User: What is the target?

Expert: It is a YqaJ viral recombinase domain-containing protein from Rotaria, possibly just one domain of it.

User: Here is the target sequence: MIFYSHSSLDGVCSTTYPCGLVVDPTTPYICCSPDAVIMEKANNIISYGILECKCVFSEPGAIWDDLIHGREHFCLERYSGRLRLRPGHPYYYQLIALMGILDLPWVDICIMKNEEIYIERLINDENVWFTVKEKLTNFFFKFFLPEIIKSD

And here is the starting minibinder: GLTLKDILSMADLVAIPDDNTVFLLFPKPNSEELLKKMTDVLVETFSEQLGENVKVEVDDSDPDFIIITFIYIDDDGNEEKLKIKIYKDYPHPR

The two are predicted to dock like this:
């Protein structure tokens, strides 16, 4: 179980609910397994989002910039001096799929190395989800489904 | 042996809007041995599916991905590509 708390002095409370395999009801061949669903309550407003955690390998004592400069496709980058999830990295599209399948407005991605954690909230984008869902659906039916059926 | 169905049960499939590429992302670390076995299964499976004229390129030199490129002729006689990328880094280590 992953403990995640957004304890803020601004009166924000959060509760996490572990989540198993989730199937998109309109396309049951597309499914996801997020780490948790988050209920966030702030100023009597309840919002639901997703928690997704990724651990990355790093040598002891390495800082984020060591990983960024040492690995061409590392998931984080520096942009205007600040860390962010690299646009176009497959993690971004995985998170879009999580939000689209669950129909939730945001995800907190938690990148962990050794003793350090980076957290970023990404906002759902239905247009991006529509595009990647269409591509994934076409890929699955064209290439994967025929092979799965053969094992019958 | 390891089957395509086994691989799909272990991986999340991710598509990218600007590319005919599918990524396999795994929640648990995969040994170099398992990565090679999965690559062999994917190559064998889709080489058979895509026909006698398929060309397969496997690039394992990238530190972040194993890249499998299938170049094949579709039903209309057009040359097409299918790329499958296996992400080497794991999203949920302990």
């Amino acid at each position: 179980m992953i403990f995640y708390s957004h304890s803020s002095l601004d009166g924000v409370c959060s509760t996490t609910y572990p989540c198993g395999l989730v199937v998109d009801p309109t396309t049951p061949y597309i499914c996801c397994s997020p780490d948790a669903v988050i209920m966030e309550k702030a100023n009597n407003i309840i919002s639901y989002g997703i928690l997704e955690c990724k651990c990355v390998f790093s040598e002891p004592g390495a800082i984020w910039d060591d990983l960024i400069h040492g690995r061409e496709h590392f998931c984080l980058e520096r942009y205007s001096g600040r860390l962010r999830l690299r646009p176009g990295h497959p993690y971004y599209y995985q998170l879009i799929a999580l939000m689209g399948i669950l129909d939730l407005p945001w995800v907190d991605i938690c990148i962990m190395k050794n003793e350090e954690i980076y957290i970023e909230r990404l906002i759902n984008d239905e247009n991006v989800w529509f595009t990647v869902k269409e591509k994934l659906t076409n890929f699955f039916f064209k290439f994967f489904l025929p092979e799965i059926i053969k094992s019958d | 042996g390891l089957t395509l169905k086994d691989i799909l049960s272990m991986a999340d499939l991710v598509a990218i809007p600007d590319d005919n590429t599918v990524f396999l992302l795994f929640p648990k670390p995969n040994s170099e041995e398992l990565l090679k076995k999965m690559t062999d299964v994917l190559v064998e499976t889709f080489s058979e599916q895509l026909g006698e004229n398929v060309k397969v390129e496997v690039d394992d030199s990238d530190p972040d991905f194993i890249i499998i490129t299938f170049i094949y002729i579709d039903d209309d006689g057009n040359e097409e590509k299918l790329k499958i990328k296996i992400y080497k880094d794991y999203p949920h280590p302990r």

What is the site like?

Expert: It is largely helical and rich in aromatic side chains, bordered by strands and loops. All structures and binding effects here are computational predictions, with no experimental measurements behind them.

User: I'll compare each binder variant with the reference, meaning the best design so far. Does isoleucine 71 to threonine make the association less stable?

Expert: No, predicted stability is about the same. Neither side chain, in the binder's fourth strand, keeps a steady hold on the target. The starting design remains the reference.

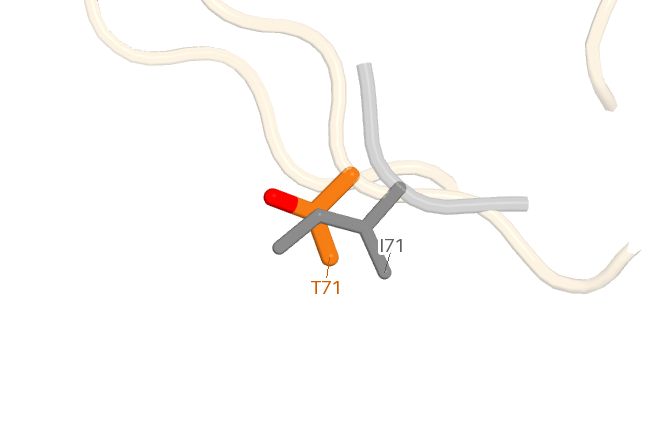
Isoleucine 71 to threonine, with the old side chain gray and the new one orange; target residues would be blue, but none is close enough to draw. Each close-up shows one of several predicted models, with close polar atoms joined by dashes; the text goes by what most predictions agree on, which may be fewer bonds.

User: Would threonine 45 to serine be worth keeping?

Expert: No, predicted binding declines. Either residue, in the second helix, rests against target Glu147, but with serine, binder Gln49 stops packing there and binder Leu13 leaves target Leu136. Threonine's methyl may help seat the helix. A new salt bridge from binder Glu48 to target Lys150 does not compensate.

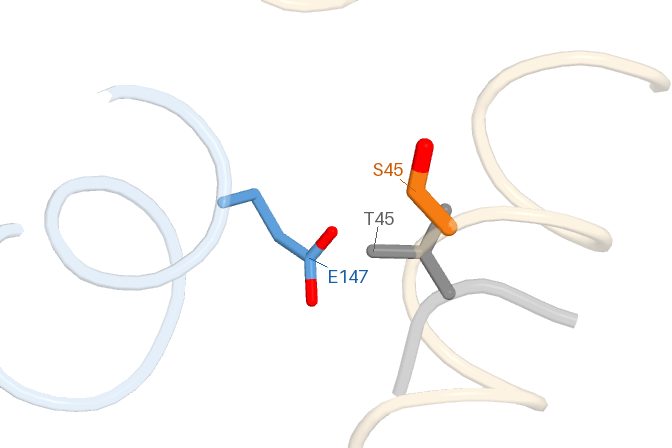
Threonine 45 to serine, beside target Glu147.

User: Would tyrosine 87 to glutamate bind better or worse?

Expert: Better, by prediction, so this becomes the reference. Tyrosine in the fifth strand lies against target His89 and Tyr91, whereas glutamate hydrogen-bonds to Tyr91. Its negative charge may also suit the nearby target Lys54.

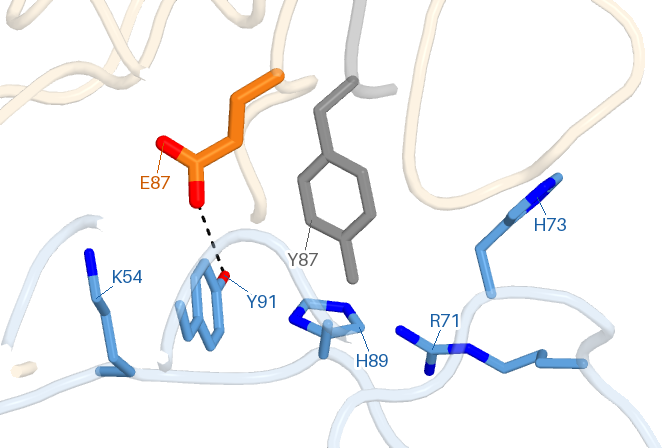
Tyrosine 87 to glutamate, with target Lys54, Arg71, His73, His89 and Tyr91.

User: How would you rate proline 27 to leucine?

Expert: Harmful, most likely, according to the prediction. Leucine presses against target Ser33, which the loop proline only grazes, but binder Tyr72 loses target Phe143. Proline's rigidity may matter more than the added contact, and it stays.

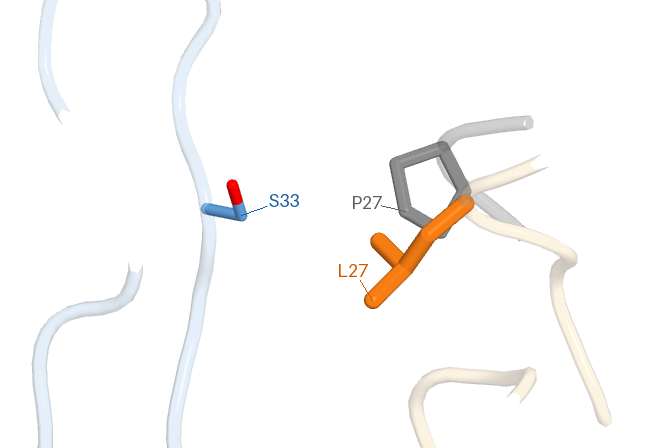
Proline 27 to leucine, beside target Ser33.

User: Up, down or flat: binding after valine 14 to serine and leucine 25 to isoleucine?

Expert: Down, as modelled, so neither is kept. In the first strand, serine trades valine's packing against target Tyr93 and Gln94 for a hydrogen bond to the Tyr93 backbone. In the second, isoleucine keeps target Gln94 but loses Tyr91. Reduced nonpolar contact could explain the decline, though either replacement may be responsible.

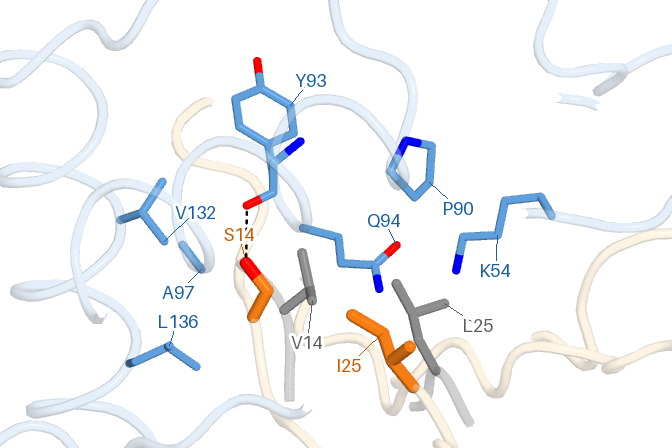
Valine 14 to serine and leucine 25 to isoleucine, with target residues including Pro90, Tyr93 and Gln94.

User: Do proline 17 to leucine and phenylalanine 23 to isoleucine make the association less stable?

Expert: Yes, it is predicted to be far less stable, and both are dropped. Leucine in the loop retains target Tyr93 but loses proline's contact with Val132 and backbone hydrogen bond to Lys135. Isoleucine in the second strand still meets target Pro90. A loosened loop is a plausible cause, but losing the aromatic ring could also matter.

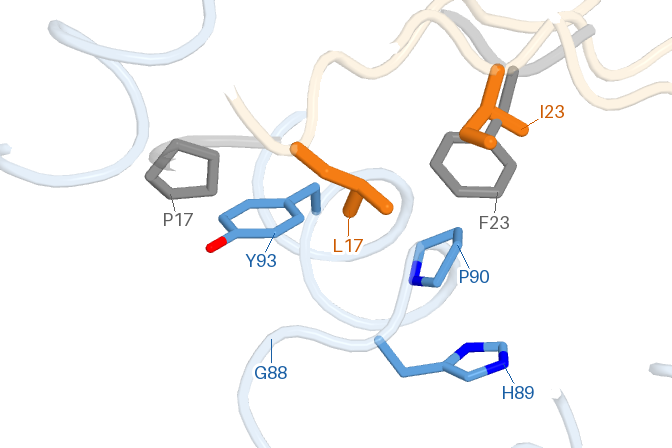
Proline 17 to leucine and phenylalanine 23 to isoleucine, with the old binder laid onto the new pose near target His89, Pro90 and Tyr93.

User: Would aspartate 12 to glutamate with glutamate 87 to threonine be worth keeping?

Expert: No, computed binding declines. Glu12, in the first strand, keeps the hydrogen bond to target Gln94 and also reaches Cys32 and the Ser33 backbone. Thr87 gives up the bond to target Tyr91 and finds no steady partner. That loss is the likelier cause, although the pairing leaves it unproven.

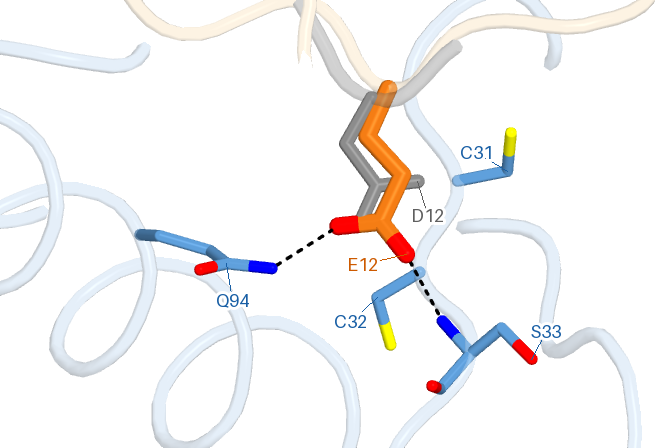
Aspartate 12 to glutamate, with target Cys31, Cys32, Ser33 and Gln94.

User: Would leucine 8 to isoleucine bind better or worse?

Expert: Neither; the prediction is about the same, so leucine stays. Both side chains extend from the first helix to target Phe144 and Ile148, a greasy patch that seems indifferent to their branching.

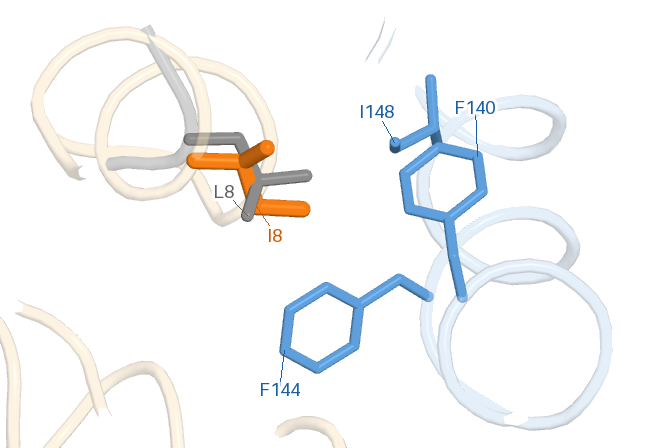
Leucine 8 to isoleucine, with target Phe140, Phe144 and Ile148.

User: How would you rate proline 17 to glutamate with glutamine 49 to methionine?

Expert: Most likely harmful to predicted binding, so the reference stands. Glutamate only brushes target Lys135, losing the backbone bond and proline's packing with Tyr93 and Val132. Methionine, in the second helix, touches target Phe143 and Pro146 but cannot reproduce glutamine's hydrogen bonds to Glu147 and the Phe143 backbone. Either loss could outweigh the new salt bridge between binder Asp19 and target Lys135.

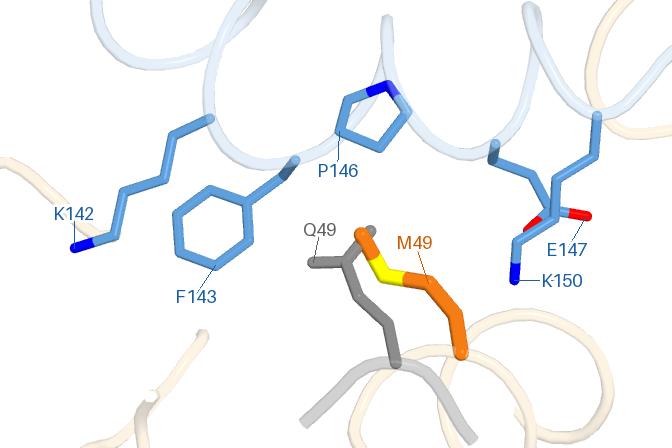
Glutamine 49 to methionine, with target residues including Phe143, Pro146 and Glu147.

User: Up, down or flat: leucine 8 to tyrosine with aspartate 64 to asparagine?

Expert: Flat, in the prediction, and neither is adopted. Tyrosine keeps target Phe144 and Ile148, adds Phe140 and hydrogen-bonds to the Tyr29 backbone. Asparagine, in a loop, exchanges a salt bridge with target Arg71 and contact with His73 for a hydrogen bond to the Glu72 backbone. The effects may cancel, or both may be small.

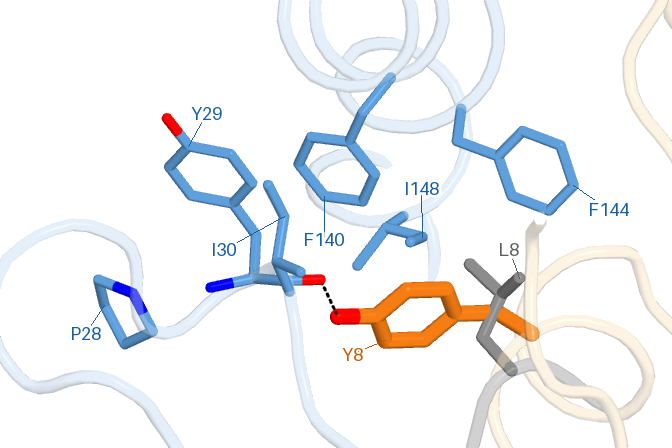
Leucine 8 to tyrosine, with target residues including Tyr29, Phe140, Phe144 and Ile148.

User: Does leucine 82 to tyrosine make the association less stable?

Expert: No, modelled stability is about the same, and leucine remains. Both residues, in the fifth strand, lie against target Phe139 and Phe143, so there appears to be room for a ring. Binder Pro17 loses its backbone bond to target Lys135 here, suggesting that this bond alone is not decisive.

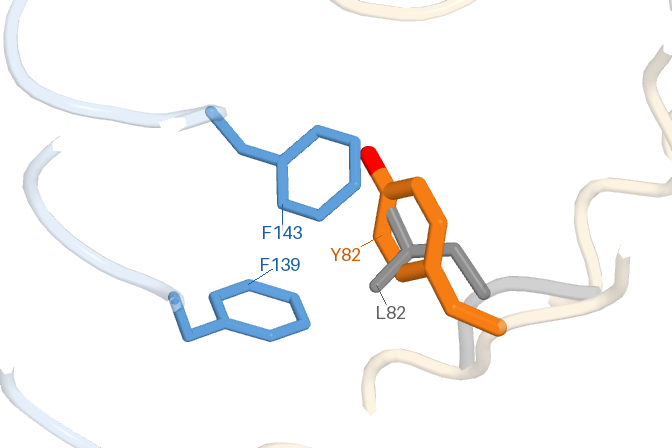
Leucine 82 to tyrosine, with target Phe139 and Phe143.

User: Would leucine 25 to phenylalanine be worth keeping?

Expert: No, predicted binding declines. The ring adds target Pro90 to leucine's partners, Tyr91 and Gln94. Meanwhile, binder Asp12 shifts its hydrogen bond from target Gln94 to the Ser33 backbone, and binder Leu4 loses target Phe144. These mixed changes don't clearly explain the decline.

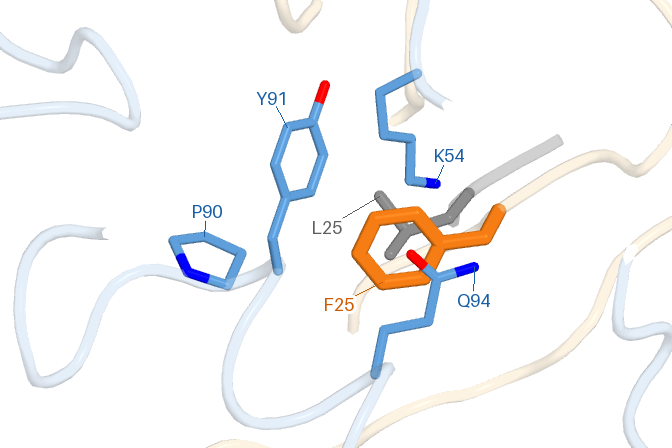
Leucine 25 to phenylalanine, with target Lys54, Pro90, Tyr91 and Gln94.

User: Would leucine 50 to methionine with isoleucine 67 to valine bind better or worse?

Expert: Neither; it is expected to bind about the same, so the reference holds. Methionine preserves the second helix's nonpolar contact with target Phe143. Valine, in the fourth strand, gives up only a glancing touch on target His73.

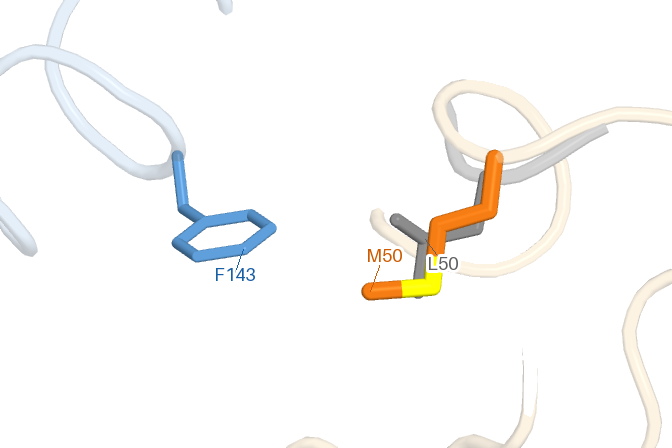
Leucine 50 to methionine, beside target Phe143.

User: How would you rate isoleucine 16 to aspartate with leucine 25 to phenylalanine?

Expert: Beneficial, most likely: predicted binding improves, and this becomes the reference. Phe25 again meets target Pro90, Tyr91 and Gln94, while binder Asp12 moves from Gln94 to target Cys31, Cys32 and Ser33. In the loop, aspartate gives up isoleucine's packing against target Tyr93 and only skims that residue and Lys135.

Since Phe25 alone does worse, Asp16 makes the difference in this setting, perhaps through attraction to the lysine, though no salt bridge appears. Whether it would help without Phe25 is unknown.

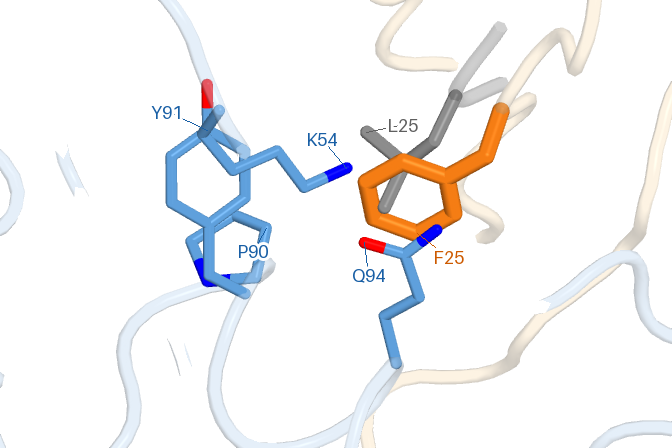
Leucine 25 to phenylalanine, with target Lys54, Pro90, Tyr91 and Gln94.

User: Up, down or flat: aspartate 12 to glutamine?

Expert: Flat, as computed, so aspartate stays. Glutamine keeps target Cys32, loses Cys31 and hydrogen-bonds to Gln94 instead of Ser33. This pocket seems to accept either polar arrangement without needing a charge.

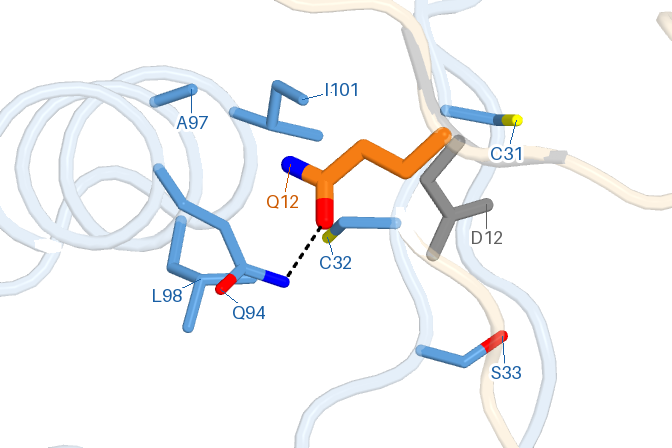
Aspartate 12 to glutamine, with target residues including Cys31, Cys32, Ser33 and Gln94.

User: Does leucine 8 to isoleucine make this reference's association less stable?

Expert: No, predicted stability is again about the same, and leucine is retained. Isoleucine covers the same target residues, Phe144 and Ile148. Binder Val22 slips off Phe144 at no evident cost.

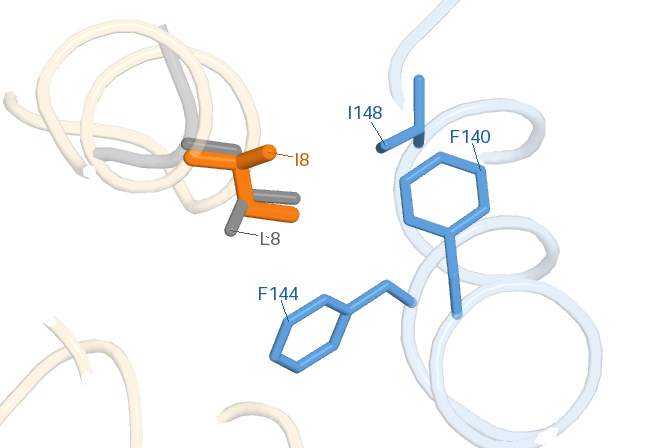
Leucine 8 to isoleucine, with target Phe140, Phe144 and Ile148.

User: Would aspartate 62 to glutamate be worth keeping?

Expert: Not especially; modelled binding barely changes. The longer side chain settles against target His73, which aspartate hardly reaches, but this loop contact seems to contribute little.

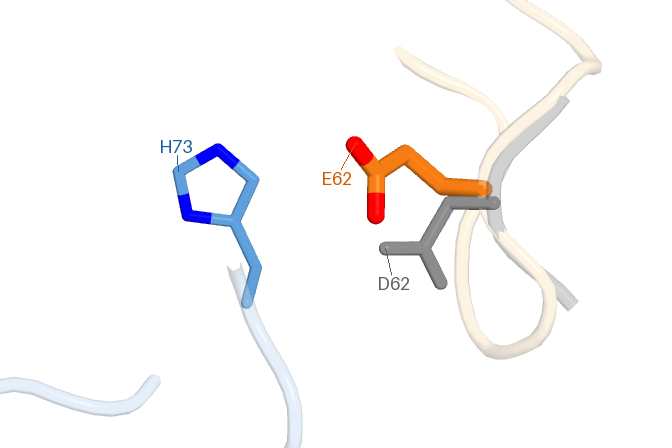
Aspartate 62 to glutamate, beside target His73.

User: Would leucine 13 to glutamate with tyrosine 90 to lysine bind better or worse?

Expert: Neither; the prediction is about the same, so they are not adopted. Glutamate, in the first strand, keeps target Leu136 but loses Phe144. Lysine, in the binder's tail, keeps target Cys55, loses Phe57 and hydrogen-bonds to Tyr91, while approaching the like-charged Lys54. New contacts, such as binder Val14 with target Ala97, may compensate, but the tolerance is not fully explained.

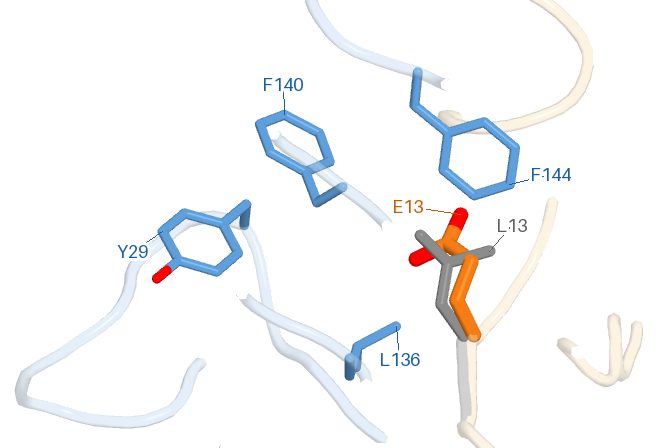
Leucine 13 to glutamate, with target Tyr29, Leu136, Phe140 and Phe144.

User: Which design is best overall?

Expert: The one carrying tyrosine 87 to glutamate, isoleucine 16 to aspartate and leucine 25 to phenylalanine. It is predicted to bind far better than the start, with a confidently modelled interface in which binder Glu87 forms a salt bridge with target Lys54.

Its sequence is: GLTLKDILSMADLVADPDDNTVFLFFPKPNSEELLKKMTDVLVETFSEQLGENVKVEVDDSDPDFIIITFIYIDDDGNEEKLKIKIEKDYPHPR

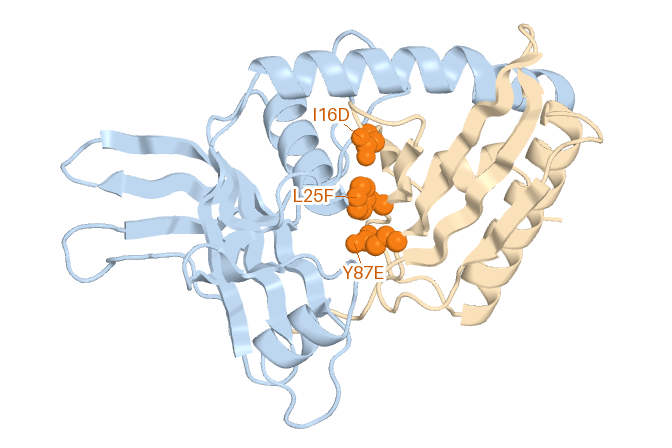
The whole final complex, with the target pale blue, the binder pale orange and side chains that differ from the start as orange spheres.

User: What does this target want from a binder?

Expert: The predictions favor nonpolar cover for target Phe139, Phe143, Phe144 and Ile148, supplied by binder Leu8, Val22, Phe46, Leu50 and Leu82. Positions 8, 50 and 82 accept other sizable, mostly nonpolar side chains without gain. Around target Pro90, Tyr93 and Gln94, they favor keeping binder Val14, Pro17 and Phe23, although that evidence comes from paired replacements.

Among polar residues, they favor binder Glu87 near target Lys54 and Tyr91, a hydrogen-bonding side chain at binder position 12, and binder Gln49 beside Thr45, facing target Glu147. Binder Asp16 and Phe25 are favored as a pair.

They argue against Phe25 alone, serine at binder position 45 and leucine at 27, and suggest caution in replacing Pro17. Added contacts are not enough, since several variants gain them and are still predicted to bind worse.